Editing a minibinder against a bacterial SGNH esterase domain protein

The target is a bacterial protein containing an SGNH hydrolase-type esterase domain. The site is mostly helical, with a hydrophobic patch beside a run of charged side chains.

Target sequence: MKKTILSILIILTIINATSAQDIARKGKRFLYIGDSITDGNWGEGGAKPSSERNHWDQNHIFGSGYMYLCAAHFMRIFPEQGYVFYNRGISGNALDDLEKRWKDDVLEINPDILSILIGTNDIARYLGSGTDKEFDLVAWDTKYRNLLDLSLEKNPNLKIVLCTPFAYETENLNKQGPWTLRHRLLGECSKIIEKIASDYNAVLVPFDKLYDNLLGRYPDVPTTYWLWDGIHPTAAAHKRMADMWIEKTAVLF

Starting binder sequence: MEFFDRFFDEQERRNGGYLSPSDFDDEFADEFYEEFGMDVNTPEGFRFFAEQLREYAKKNGYDLY

The binder has 65 residues, so any higher residue number below belongs to the target. The target's patch includes I77, F78, I246 and F253, and its charged run includes K239, R240, D243 and E247. All structures and binding outcomes here come from computation, and none has been measured. Each step edits the running best and is compared with it.

Step 1. P21N, V40W and F46Q are made together. Binder P21 rests against target E247, V40 has no stable contact, and F46, on helix 3, sits in the hydrophobic patch. The predicted effect is strongly negative, and the starting design stays. The variant cannot be placed reliably. Putting a polar amide in the patch is a plausible cause, but the edits cannot be separated.

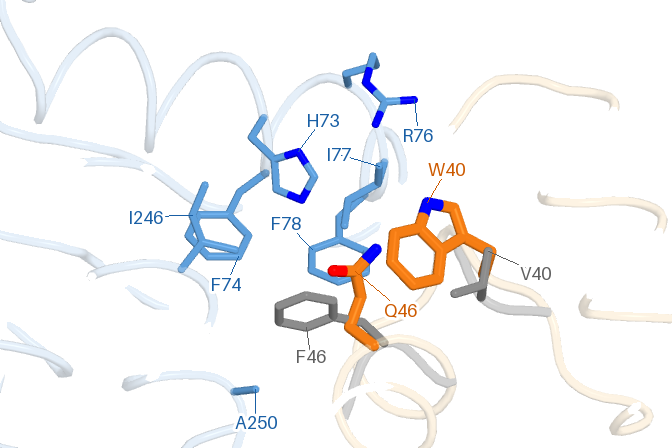
F46Q and V40W, overlaid on the earlier pose near target I77, F78 and I246, with old side chains gray, new ones orange and target residues blue. Each close-up shows one of several predicted models, with close polar atoms joined by dashes; only those that persist from model to model count as bonds in the text.

Step 2. D23T replaces a loop aspartate that forms a salt bridge with target K239. The modelled interaction gets much stronger, making this the running best. T23 has no lasting contact, while binder D26 gains a salt bridge to target R76 and S20 loses its hydrogen bond to D243. The benefit may be indirect, with the loop settling differently.

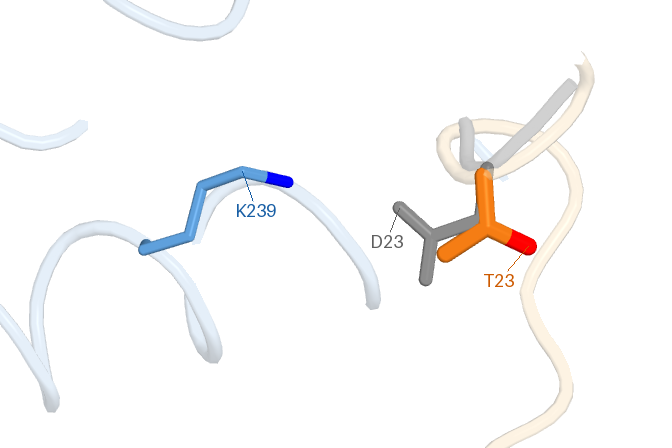
D23T beside target K239.

Step 3. This step combines D9E, F28D, D30E and N41Y. The first three lie in helices 1 and 2 without steady target contacts, and loop residue N41 leans on target I77. The predicted effect is positive, and all four edits carry forward. Y41 still meets I77, now joined by binder F24, though the D26 salt bridge and some F46 packing go. Better aromatic cover of I77 may explain the combined gain.

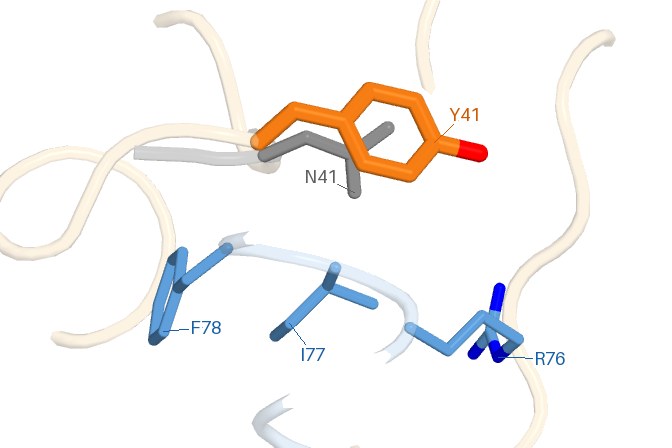
N41Y with target R76, I77 and F78.

Step 4. P21Q, F24R and D63L alter loop residues that respectively touch target E247, lie against I77 and graze R217. The modelled interaction becomes much weaker. L63 rests on R217, but Q21 and R24 make no steady contact, and binder Y18 and S22 lose their hydrogen bonds to D243. Loosening this loop probably outweighs gains elsewhere.

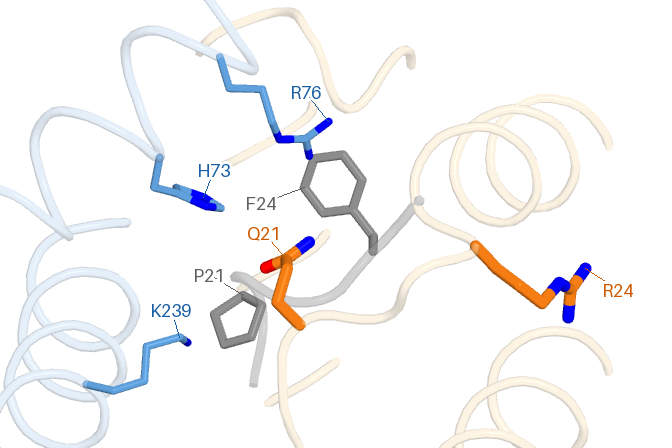
P21Q and F24R near target H73, R76 and K239, with the old binder overlaid on the new pose.

Step 5. The edits are R54H, D63N and Y65F. Binder R54 forms a salt bridge with target E247, D63 brushes R217, and Y65 lies against L210 and M244 while hydrogen bonding to E247 and K248. A large negative effect is predicted. H54 hydrogen bonds to E247 without the salt bridge, and F65, lacking a hydroxyl, loses its hydrogen bonds and L210. Either loss could matter.

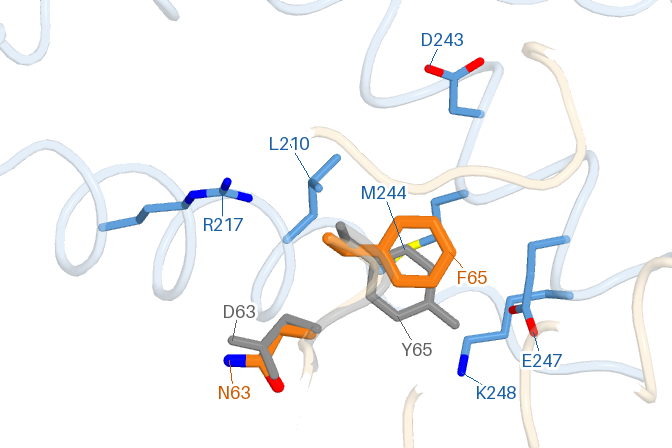
Y65F and D63N among target L210, R217, M244, E247 and K248.

Step 6. Y18N, F24P, E51Q and D63N come together. Binder Y18 lies against target R240 and hydrogen bonds to D243, F24 covers I77, and E51 and D63 skim V251 and R217. The modelled interaction weakens sharply. N18 reaches target Y218 instead, and P24 makes a backbone hydrogen bond to R76. These apparently fail to replace the aromatic packing.

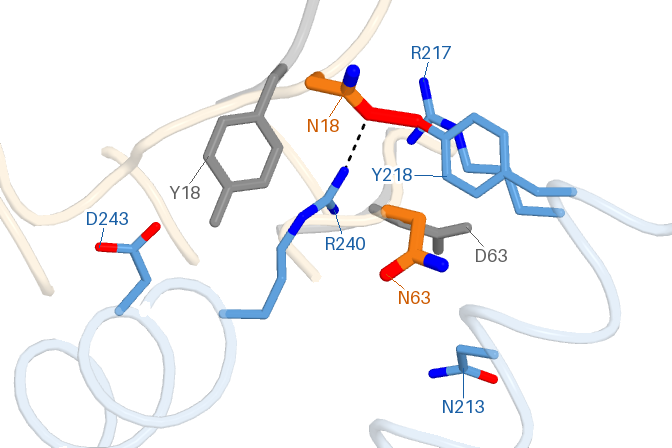
Y18N and D63N with target R217, Y218, R240 and D243.

Step 7. Next are P21V, V40L and K59E. Binder P21 touches target E247, V40 grazes I77 and F78, and K59 has no steady partner. The modelled interaction gets stronger, and all three join the running best. V21 reaches I246 as well as E247, S20 hydrogen bonds to D243, F24 meets H73, and D63 hydrogen bonds to N213. Valine may suit the hydrophobic edge while freeing the backbone from proline's ring, though its share is not isolated.

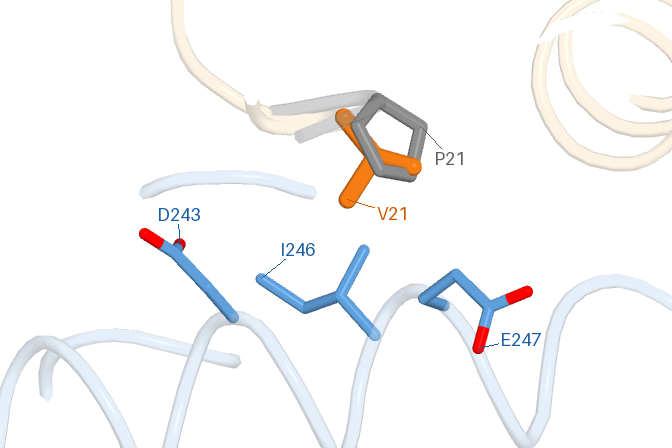
P21V beside target D243, I246 and E247.

Step 8. D63T changes an aspartate near the binder's C terminus that now hydrogen bonds to target N213 and forms a salt bridge with R217. The predicted effect is large and negative. T63 holds neither partner, binder Y65 leaves L210 and M244, and S20 loses its bond to D243. The carboxylate seems to anchor the whole tail.

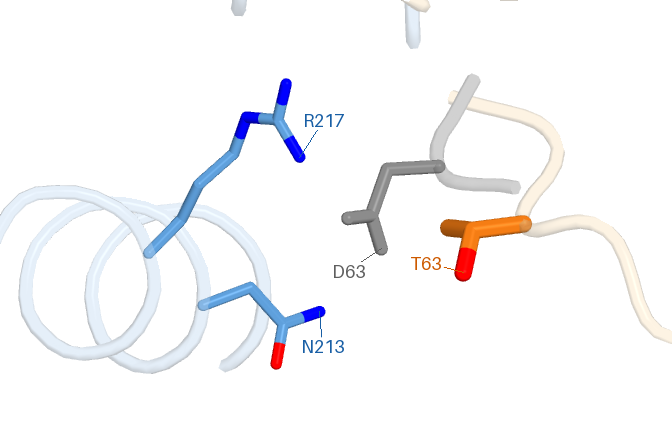
D63T with target N213 and R217.

Step 9. S20K, V21Y, Y41S and D63H all fall in loops. Binder S20 bonds to target D243, V21 touches I246 and E247, Y41 covers I77, and D63 holds N213 and R217. The modelled interaction is much weaker. Y21 keeps valine's partners, but K20 and S41 make only glancing contact, and H63 merely rests on R217. Lost polar bonds and thinner cover of I77 may both contribute.

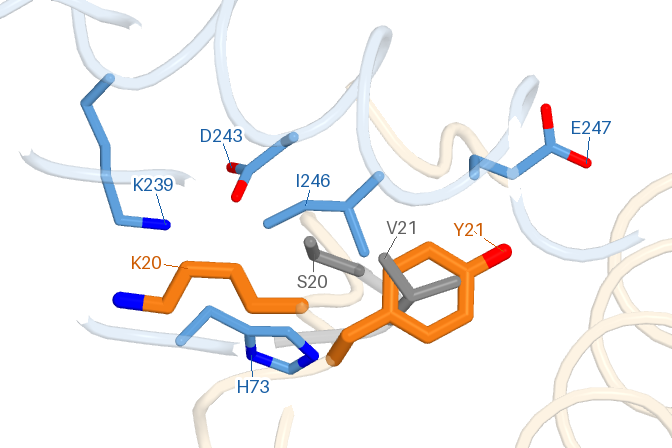
V21Y and S20K near target K239, D243, I246 and E247.

Step 10. F24Y, F46Y, E51R and R54N are tried together. Binder F24 touches target H73 and I77, F46 sits against I77, F78 and I246, E51 brushes V251, and R54 pairs with E247. The predicted effect is heavily negative, and no dependable pose emerges. Burying a hydroxyl or removing the salt bridge could be responsible, but there are no contacts to check.

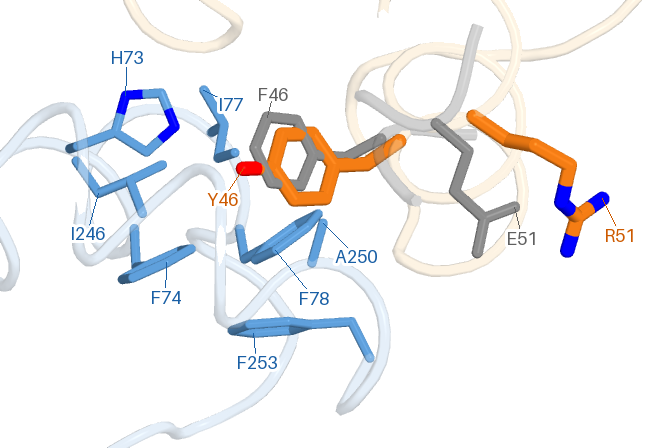
F46Y and E51R with target I77, F78, I246 and F253.

Step 11. T42M lengthens a loop residue that only grazes target F78. The modelled interaction gets weaker. M42 just brushes F78 and Q81, while binder F24 loses H73 and D63 loses its N213 bond and R217 packing. The local contacts do not explain these distant losses.

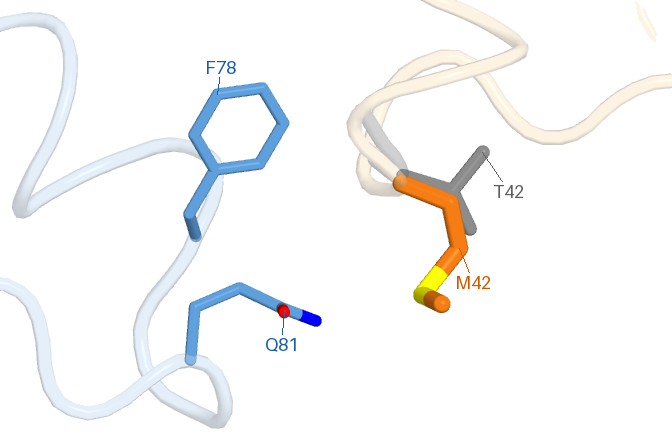
T42M beside target F78 and Q81.

Step 12. S22W replaces a loop serine that touches target H73 and hydrogen bonds to K239 and D243. The effect is predicted to be strongly negative. W22 makes backbone-mediated bonds with H73 and D243 and spreads over I246 and E247, which binder V21 loses, and the K239 bond disappears. The bulky ring appears to displace its neighbour where a small polar residue fits.

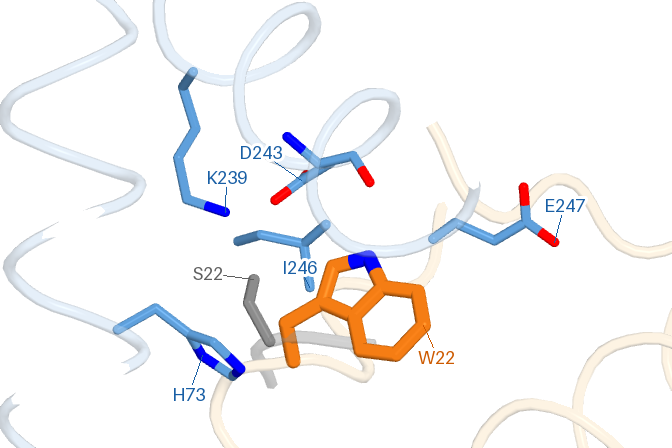
S22W among target H73, K239, D243, I246 and E247.

Step 13. L40K puts a charge at a loop position in faint contact with target F78. The modelled interaction gets far weaker. K40 lies close to the similarly positive target R76, and binder F24 comes off H73 and I77. Repulsion is a likely cause, despite a new hydrogen bond from Y41 to R76.

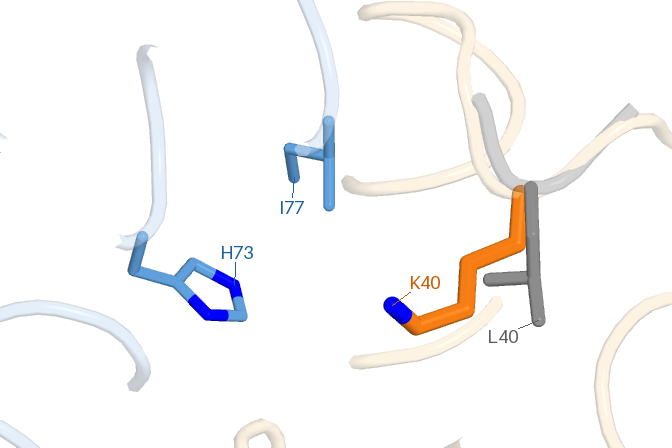
L40K with target H73 and I77.

Step 14. This step makes Y18F, S20M, F46M and R54S. Binder Y18 and S20 hydrogen bond to target D243, F46 occupies the patch, and R54 pairs with E247. The predicted effect is very negative. The binder finds no convincing placement, perhaps because its polar and hydrophobic anchors change at once.

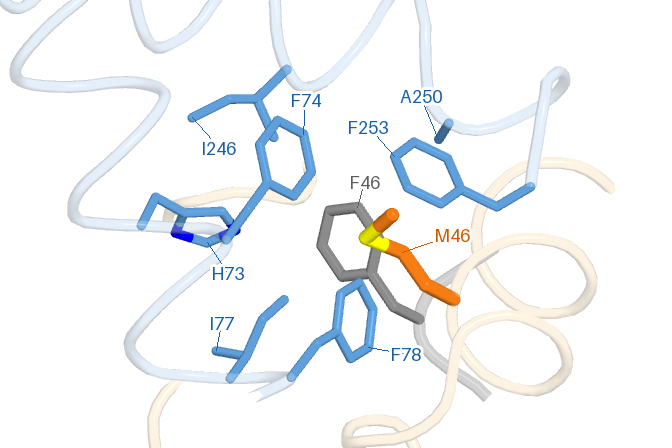
F46M near target I77, F78, I246 and F253.

Step 15. L40W, P43Y, F46M and Y65Q are combined. Binder L40 skims target F78, P43 nestles against F78, Q81 and F253, F46 fills the patch, and Y65 spans L210, M244 and E247. The modelled interaction weakens greatly, and the pose is again uncertain. Reshaping both packing regions may spoil the fit, though no single edit can be blamed.

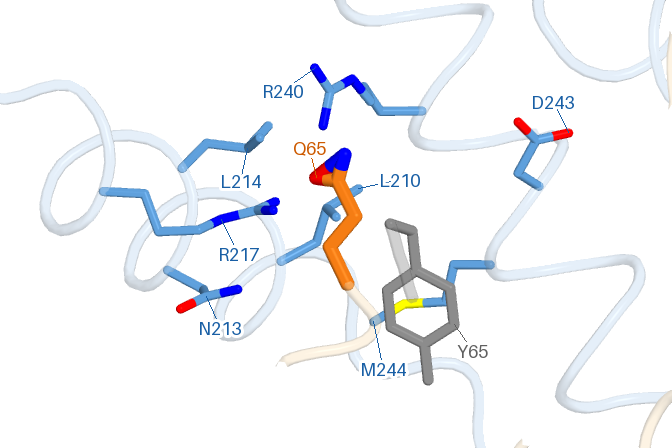
Y65Q, overlaid on the earlier pose near target L210, R217, R240 and M244.

Step 16. D63F puts an aromatic ring in place of the aspartate holding target N213 and R217. A strongly negative effect is predicted. F63 lies against N213 without the hydrogen bond or salt bridge, and binder Y65 trades L210 and M244 for more contact with R217. As with threonine, losing the charge seems to unsettle the tail.

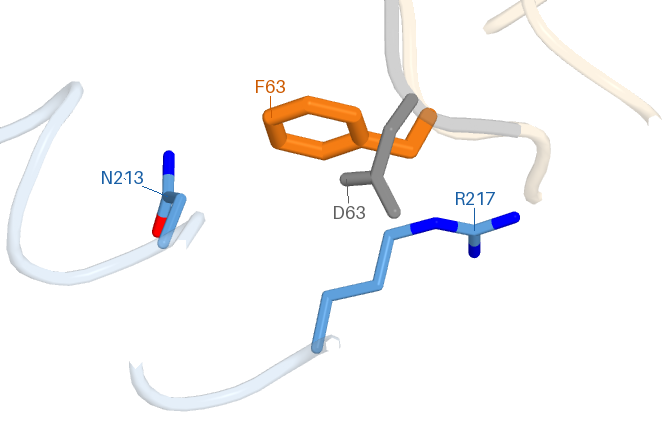
D63F beside target N213 and R217.

Step 17. R54H, now alone, changes the helix 3 arginine that engages both the side chain and backbone of target E247. The modelled interaction gets much weaker. H54 hydrogen bonds to E247 but forms no salt bridge, and binder D63 loses its N213 bond. Shorter and mostly neutral, histidine probably lacks the necessary reach and charge, which may also bear on step 5.

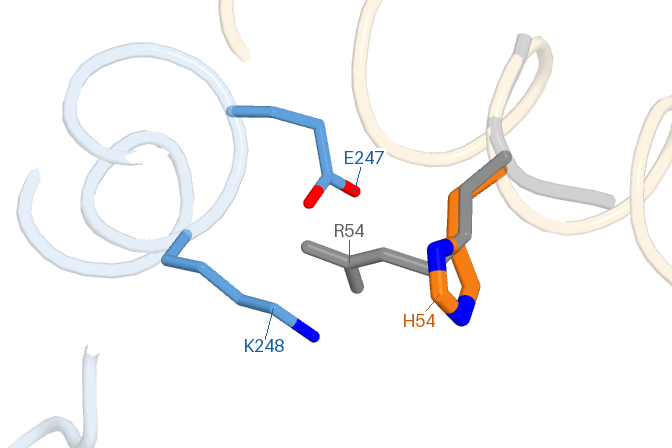
R54H with target E247 and K248.

Step 18. D63E adds a methylene to the acid that pairs with target N213 and R217. The predicted effect is negative, though less so than for threonine or phenylalanine. E63 keeps the hydrogen bond and salt bridge, yet binder Y65 again leaves L210 and M244, and S20 loses its bond to D243. Charge apparently helps, while aspartate's length may position the tail.

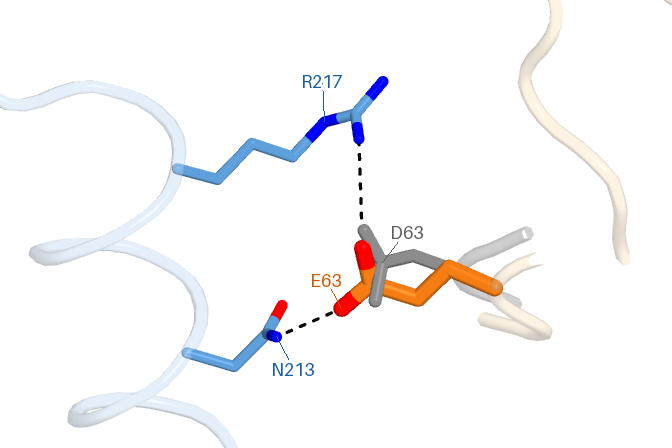
D63E near target N213 and R217.

The overall best is the design from step 7, carrying D9E, P21V, D23T, F28D, D30E, V40L, N41Y and K59E. Its modelled interaction is much stronger than the starting design's, and its interface is predicted with confidence.

Final binder sequence: MEFFDRFFEEQERRNGGYLSVSTFDDEDAEEFYEEFGMDLYTPEGFRFFAEQLREYAKENGYDLY

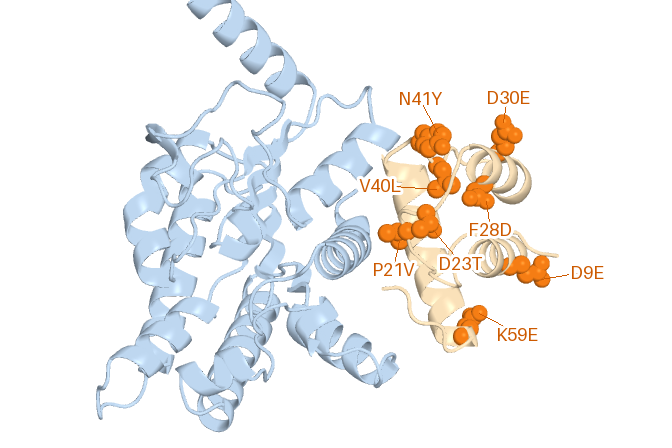
The final complex, with the target pale blue, the binder pale orange and side chains that differ from the start as orange spheres.

The predictions favor hydrophobic cover of the target's patch, supplied by binder V21, F24, Y41, P43 and F46, with R47 against V251 and F253. Every variant that changes F46 lacks a reliable pose, although that position is never edited alone.

Around the patch, they favor closely fitted polar partners. Single edits support a small serine at binder position 22 for target K239 and D243, a long, positive arginine at 54 for E247, and a short, negative aspartate at 63 for N213 and R217. Combined edits suggest keeping binder Y18 and S20 for D243, and Y65 for both packing and hydrogen bonds.

Threonine is favored over aspartate at binder position 23, so a salt bridge is not always worth keeping. The predictions favor avoiding bulk at 22, a positive charge at 40, methionine at 42, and changes of charge or reach at 54 and 63.